A tyrosine near the end of a helix was the most distinctive residue of the binding site on the target, an HTH asnC-type domain-containing protein. Its ring adjoined a hydrophobic patch between that helix and a strand rich in arginine and threonine. All structures and changes in binding described here were computed predictions, and none was observed in an experiment.

The target sequence was: MGQILDSTDRKILTQLLKDARQQNTQLAEAVGLSPPPCWKRVSRLEQAGIIRGYTAVLDMEKLGYPEIALIDITLENHAHYPLEGVCEKLAALPEVLEVHITTGDFDCFIKVAISDTGALERFLREKLYMIDGVRGTRTSLSLRRFKDVQSTLI

The starting design, a minibinder of 74 residues, was: GRVPPFFHQEKRYAERVARDIRARLGVEASVEATRKDSGSTFYFVYVDADDPNYKSNDVFAFVGNYPPPEQLPR

Modelled complex:
Amino acid sequence: MGQILDSTDRKILTQLLKDARQQNTQLAEAVGLSPPPCWKRVSRLEQAGIIRGYTAVLDMEKLGYPEIALIDITLENHAHYPLEGVCEKLAALPEVLEVHITTGDFDCFIKVAISDTGALERFLREKLYMIDGVRGTRTSLSLRRFKDVQSTLI
Amino acid sequence: GRVPPFFHQEKRYAERVARDIRARLGVEASVEATRKDSGSTFYFVYVDADDPNYKSNDVFAFVGNYPPPEQLPR
């Protein structure tokens, strides 16, 4: 079950990416099924972990966080400060939207929502700097976001 | 006020970044040493956001593309 999706499953996923709050009857109509088999397919996709859950997508600018900082991080000696442990501490910070272990010249990358440059300073000095193992950071600001949703590759 | 787009444990690297911000962008920049409770020292690069030449897009693009210290001559 888990890895094989048919075309109807893919239509269901596409519809749920547009509106996960629609009723099963609306979803079934949109994908050409009656409601019982539609519900069964959705349940299978959930049980297989293809649908990991449902959440709200928020407009961070309207919530008072109009700026996105993109921060590259280098770490000290990995034997003393394991990379996964540092990244877990980063992931626990509420301002942090994404954490990635990366290849290349930096050890990890984070995306951070901030209200203004003063908030960026406080985040760097009071939170990021306080994590043992951080060697240094450099920050880029996201000037415009053209896409910030989960992938539509189905 | 002032903005810290950058910090690092290596003083020379932080000073090079600040110098290049001043030289390339014409914006006042400084390095401030800050000590962790653990005793280690970090060097924050501050940029004067009240400088008439300050444009945040330029400063953060410059810093975001700045080479890591391993790629710079000593």

In the starting complex, the binder's first strand ran alongside target residues R135 to T139. Its second and third strands faced the target helix carrying E121, R125 and the tyrosine, Y129, while its second helix and the following loop reached target L141, R138 and D105. Each mutant was made from the running best, initially the starting design, and compared with it.

K36R, in the binder's second strand, had a negative predicted effect. The lysine had rested against target Y129, hydrogen-bonded to the backbone of Y129 and I131, and formed a salt bridge with D132. Arginine kept the charge, but its broad, flat end group may have fitted these partners less well than a compact amine. The mutant could not be placed reliably on the target, so this remained an inference.

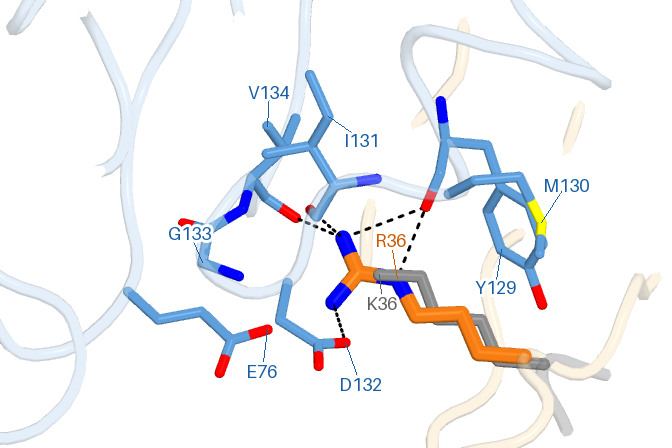
Binder mutation K36R is shown near target Y129, I131 and D132, with the old side chain in gray, the new one in orange and target residues in blue. The close-ups each come from a single predicted structure, whose polar contacts are dashed; the discussion ignores those that don't recur across predictions.

The predicted effect of F42D, in the third strand, was negative. The phenylalanine had lain against target Y129, V134 and R135. No dependable complex emerged for the mutant, but a short, charged aspartate would be expected to cover little of that surface and to be costly to shield from water.

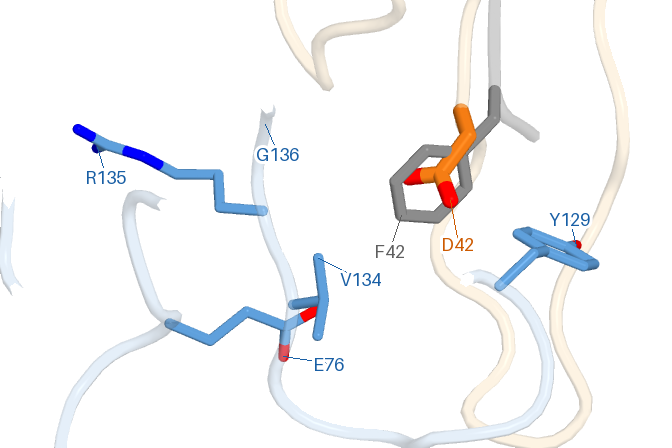
Binder mutation F42D is shown with target Y129, V134 and R135.

F7Q, in the first strand, gave a negative predicted effect. Binder F7 had fitted among target L124, Y129, V134, G136 and T137, with its backbone hydrogen-bonded to that of T137. Glutamine could in principle keep the backbone bond, but its polar amide was probably a poor substitute for a ring in this hydrophobic patch. How the mutant sat on the target was uncertain.

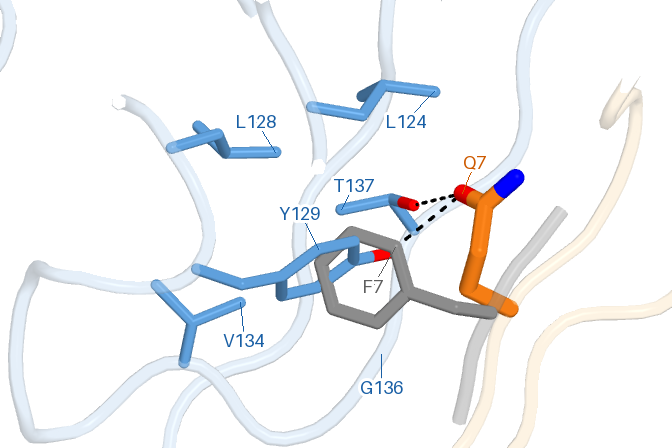
Binder mutation F7Q is shown among target L124, L128, Y129, V134 and T137.

For E70D, in the loop after the second helix, the predicted effect was negative. The glutamate had formed a salt bridge with target R135, and aspartate offered the same charge with less reach. The modelled complex was too uncertain to show whether that bridge had anything to do with the outcome.

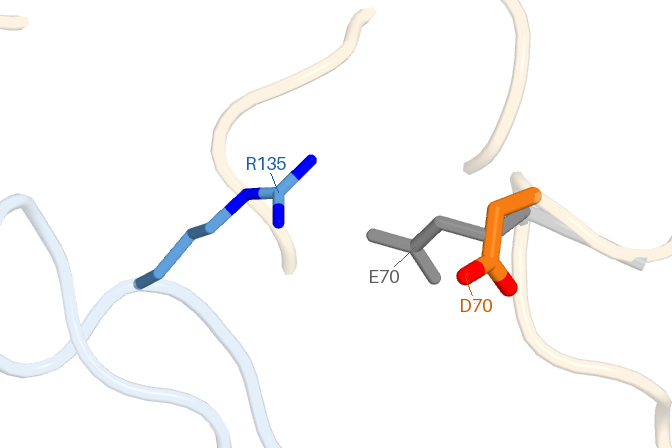
Binder mutation E70D is shown beside target R135.

F60I, in the second helix, was negative in its predicted effect. The aromatic ring had spanned target L120 and the strand residues T139, S140 and L141. Isoleucine is also hydrophobic, but it is smaller and branches close to the backbone, so size and shape probably mattered here. Its own contacts could not be assigned with confidence.

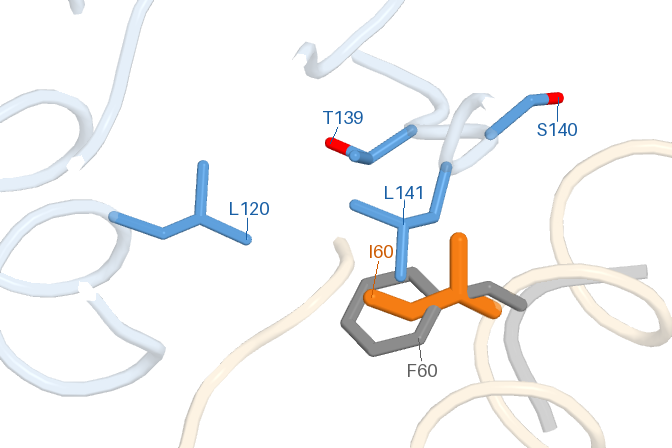
Binder mutation F60I is shown with target L120, T139, S140 and L141.

Q9M, in the loop following the first strand, produced a negative predicted effect. Binder Q9 had leaned on target R135, and their backbones had shared a hydrogen bond. Methionine removed the polar tip of the side chain, which may have suited the charged surroundings, although no reliable structure was available to support that reading.

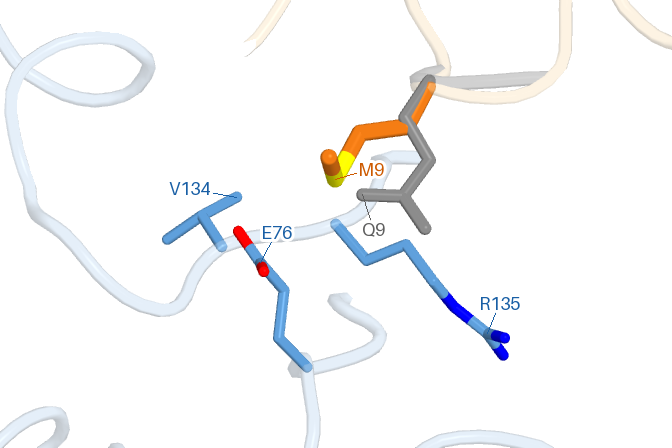
Binder mutation Q9M is shown near target E76, V134 and R135.

With Y66T, in the loop beyond the second helix, the predicted effect was negative, and the starting design remained the running best. The tyrosine had engaged target R138 through a backbone hydrogen bond, which threonine could in principle also make. The mutant's position on the target was unresolved, and the contacts did not explain the loss.

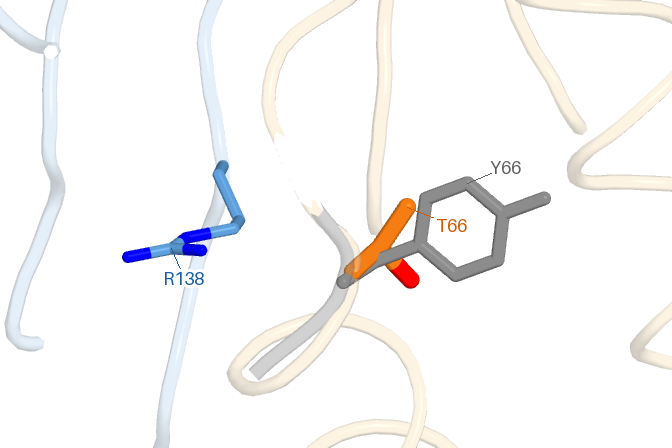
Binder mutation Y66T is shown beside target R138.

P5L, in the first strand, had a positive predicted effect and was carried forward. Leucine retained a backbone hydrogen bond to target T139, although the proline's backbone-to-backbone bond with that residue disappeared. Nearby, binder P4 gained contact with target L120 and L124, and binder F7 with target L128, while binder F6, F7 and F42 drew away from target R138, G136 and V134, respectively. Removing the rigid proline may have let the strand settle closer to the leucines of the target helix.

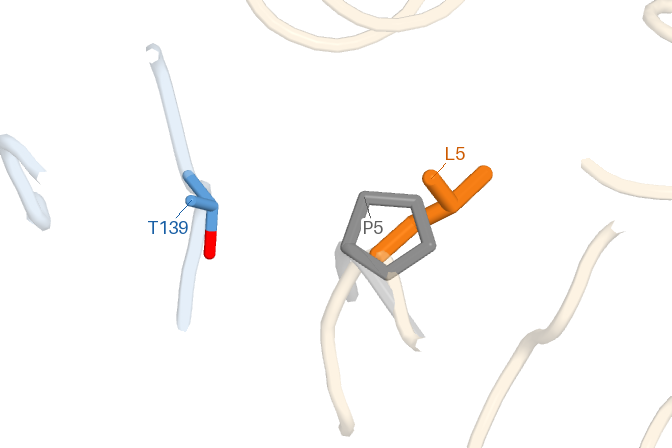
Binder mutation P5L is shown beside target T139.

The predicted effect of S56K, in the second helix, was positive. Serine had made no consistent contact with the target, whereas lysine formed a salt bridge with target E67 and lay against L141. Its length apparently allowed it to use both its charged tip and its hydrocarbon stem on a surface that serine could not reach. The running best now carried P5L and S56K.

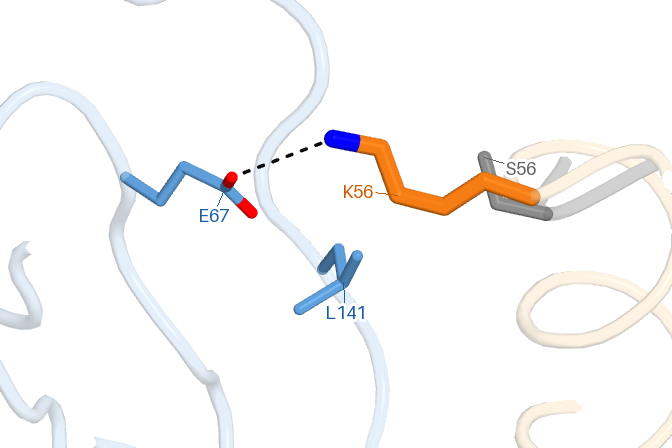
Binder mutation S56K is shown with target E67 and L141.

E70S had an essentially neutral predicted effect and was not retained. The salt bridge from this binder loop to target R135 was lost, and serine only grazed target D105. The bridge therefore seemed dispensable in this design, which cautioned against attributing the earlier E70D result simply to a broken charge pair.

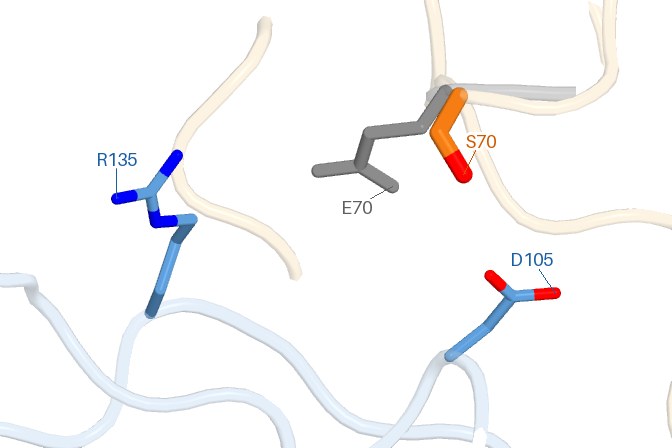
Binder mutation E70S is shown with target D105 and R135.

For H8E, at the end of the first strand, the predicted effect was negative. Histidine had sat against target G136. Glutamate instead formed a salt bridge with target R135, while binder E10 lost its own bridge to that arginine. The mutation thus appeared to exchange one charge pair for another, giving up the contact with the glycine and adding an acid to an already acidic part of the binder.

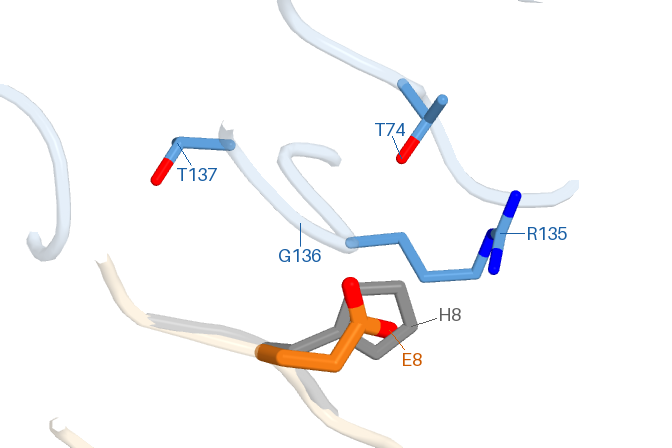
Binder mutation H8E is shown near target T74, R135, G136 and T137.

L5F, in the first strand, had a strongly negative predicted effect. The backbone hydrogen bond to target T139 persisted, but binder P4 lost contact with target L120 as binder F6 came against target T137. The bulkier ring may have disturbed the strand position that leucine had allowed, though these modest shifts did not fully explain so large a penalty.

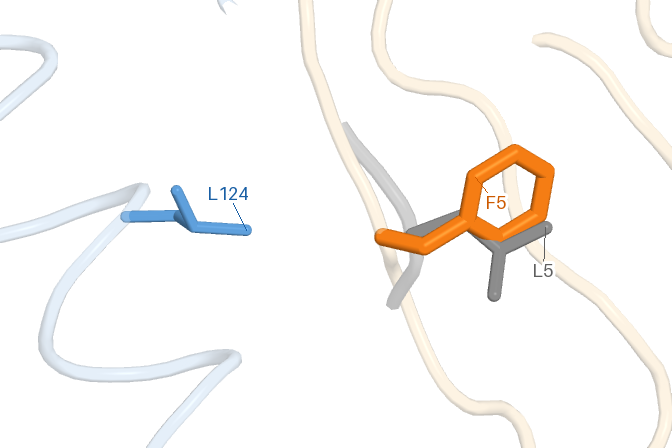
Binder mutation L5F is shown near target L124.

A large negative effect was predicted for K36Y. The new tyrosine still touched target Y129 and hydrogen-bonded to the backbone of R125, but the salt bridge with D132 and the hydrogen bonds to Y129 were gone. Binder T34 also lost contact with target Y129, and binder Y66 its bond to target R138, although binder Q9 gained one to target E76. Together with K36R, this suggested that the position needed lysine's particular combination of charge and slender shape.

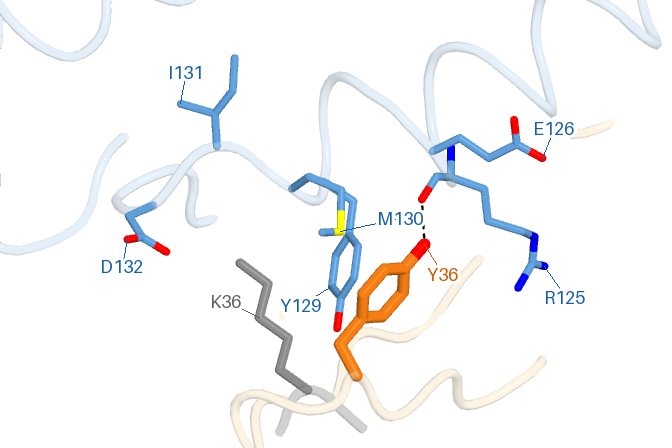
Binder mutation K36Y is shown with target R125, Y129, I131 and D132.

F44Y, in the third strand, was strongly negative in its predicted effect. Phenylalanine had contacted target L124, R125 and Y129, and tyrosine kept R125 and Y129 but lost L124. Binder P4 also separated from target L120, while binder Q9 gained a hydrogen bond to target E76. The added hydroxyl probably found neither room nor a polar partner here, displacing the ring from the hydrophobic patch.

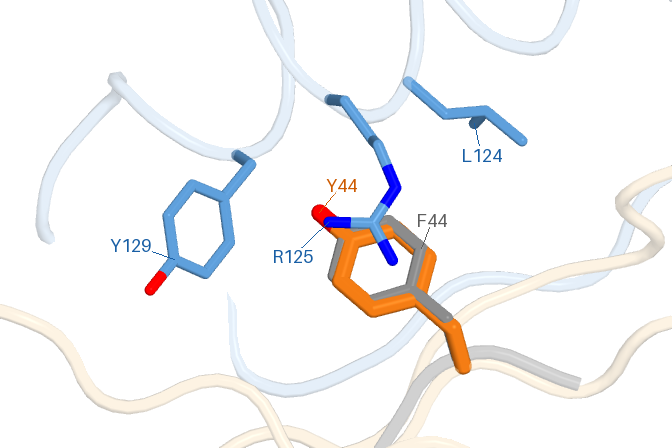
Binder mutation F44Y is shown against target L124, R125 and Y129.

Y46W, further along the same strand, gave a negative predicted effect. The tyrosine had hydrogen-bonded to target E121 and R125, as suits a hydroxyl that can both donate and accept. Tryptophan lay against these residues without bonding to either. The binder also lost the salt bridge from R2 to target E121, the contact of P4 with target L120 and the hydrogen bond from T34 to target R125. A larger ring apparently could not make up for the polar network.

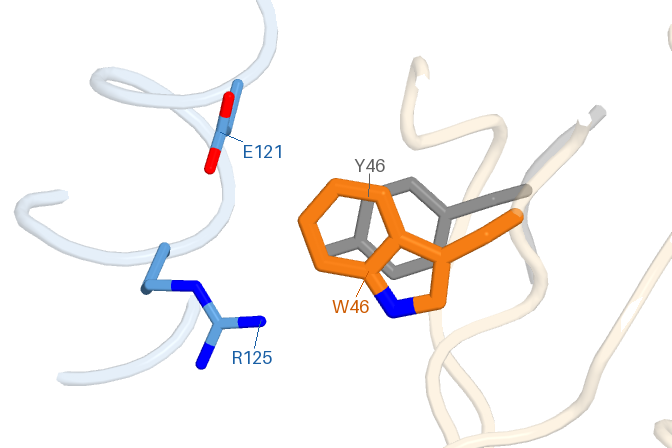
Binder mutation Y46W is shown with target E121 and R125.

The predicted effect of F6V, in the first strand, was strongly negative. Phenylalanine had only brushed target L124, T137, R138 and T139, and valine made just a faint contact with T137. However, the flanking binder residues L5 and F7 lost backbone hydrogen bonds to target T139 and T137, respectively, and new contacts between binder Q9 and target E76 did not compensate. The ring may therefore have helped to position the strand despite making little direct contact.

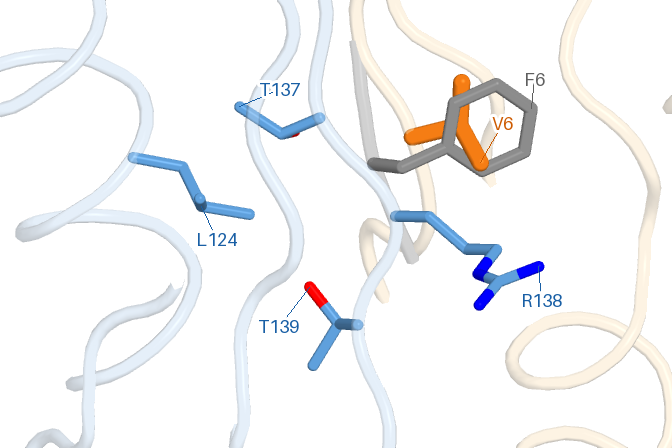
Binder mutation F6V is shown near target L124, T137, R138 and T139.

Q9K had little predicted effect in either direction, and glutamine was kept. Lysine preserved the backbone bond and contact with target R135 and added a salt bridge with target E76. Binder E10 moved against target R135, while binder E70 lost its bridge to it. Set beside Q9M, the result suggested that this loop position accepted a long side chain with a polar end, but that a new charge pair need not bring a net gain.

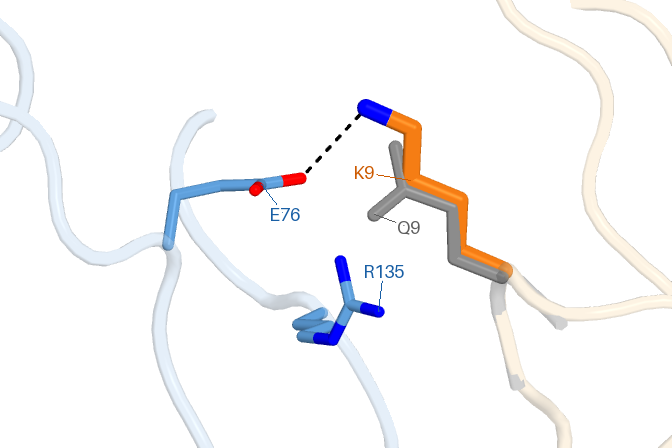
Binder mutation Q9K is shown with target E76 and R135.

For P4L, in the first strand, the predicted effect was positive, and the mutant became the running best. Proline had touched target L120, E121 and L124, whereas leucine lay along E121, L124 and R125. Binder R2 lost its salt bridge with target E121 but also left the like-charged R125; binder F60 gained contact with target T117, and binder K36 lost a backbone bond to target Y129. Better coverage of the helix and reduced repulsion may both have contributed.

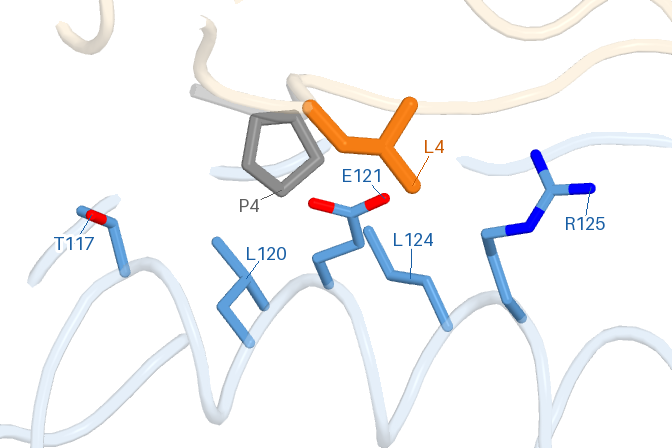
Binder mutation P4L is shown with target T117, L120, E121, L124 and R125.

E10Y, in the loop after the first strand, was roughly neutral in its predicted effect and was not carried forward. The glutamate's salt bridge with target R135 gave way to contact between tyrosine and the same arginine. Aromatic rings can associate favorably with arginine, so one interaction may have stood in for the other.

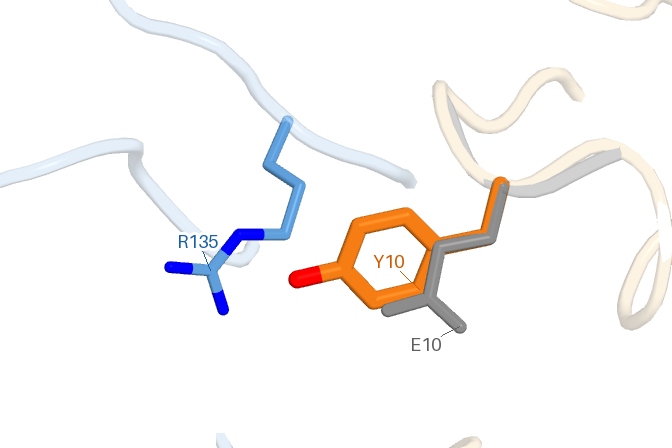
Binder mutation E10Y is shown beside target R135.

The best design overall combined P4L, P5L and S56K. Their joint predicted effect relative to the start was strongly positive, and the interface was modelled with confidence.

Its sequence was: GRVLLFFHQEKRYAERVARDIRARLGVEASVEATRKDSGSTFYFVYVDADDPNYKKNDVFAFVGNYPPPEQLPR

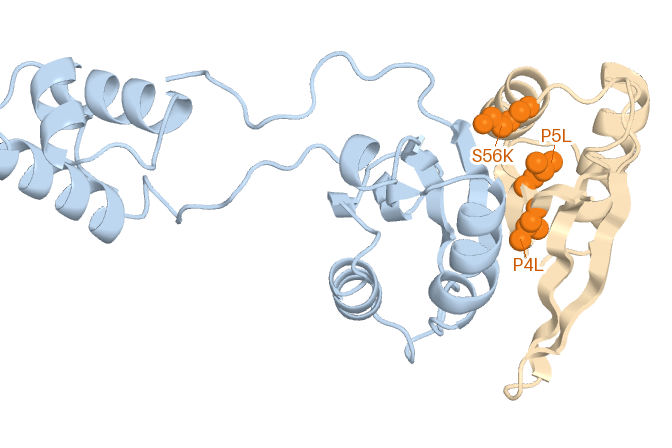
The whole final complex is shown with the target in pale blue, the binder in pale orange and the side chains introduced by P4L, P5L and S56K as orange spheres.

Taken together, the predictions favored a binder whose first strand paired with target R135 to T139 while presenting hydrophobic side chains to the neighboring helix. Leucine was preferred to proline at binder positions 4 and 5. Phenylalanine was favored at positions 7, 42 and 44 around target Y129, at position 60 over target L120 and L141, and at position 6, where it seemed to support the strand pairing. Around this core, the preferred polar residues were binder K36 for target D132 and the Y129 backbone, binder Y46 for target E121 and R125, and binder K56 for target E67.

Binder loop positions 9, 10 and 70, near target R135, tolerated lysine, tyrosine and serine, respectively, though methionine at 9 and aspartate at 70 were disfavored. The predictions also argued against adding polarity to the binder's aromatic core, placing an acid at position 8, or replacing the rings at 6, 60 and 66 with small branched side chains. Extra bulk was likewise best avoided at positions 5, 36 and 46, where leucine, lysine and tyrosine gave the best predicted binding of the residues tried.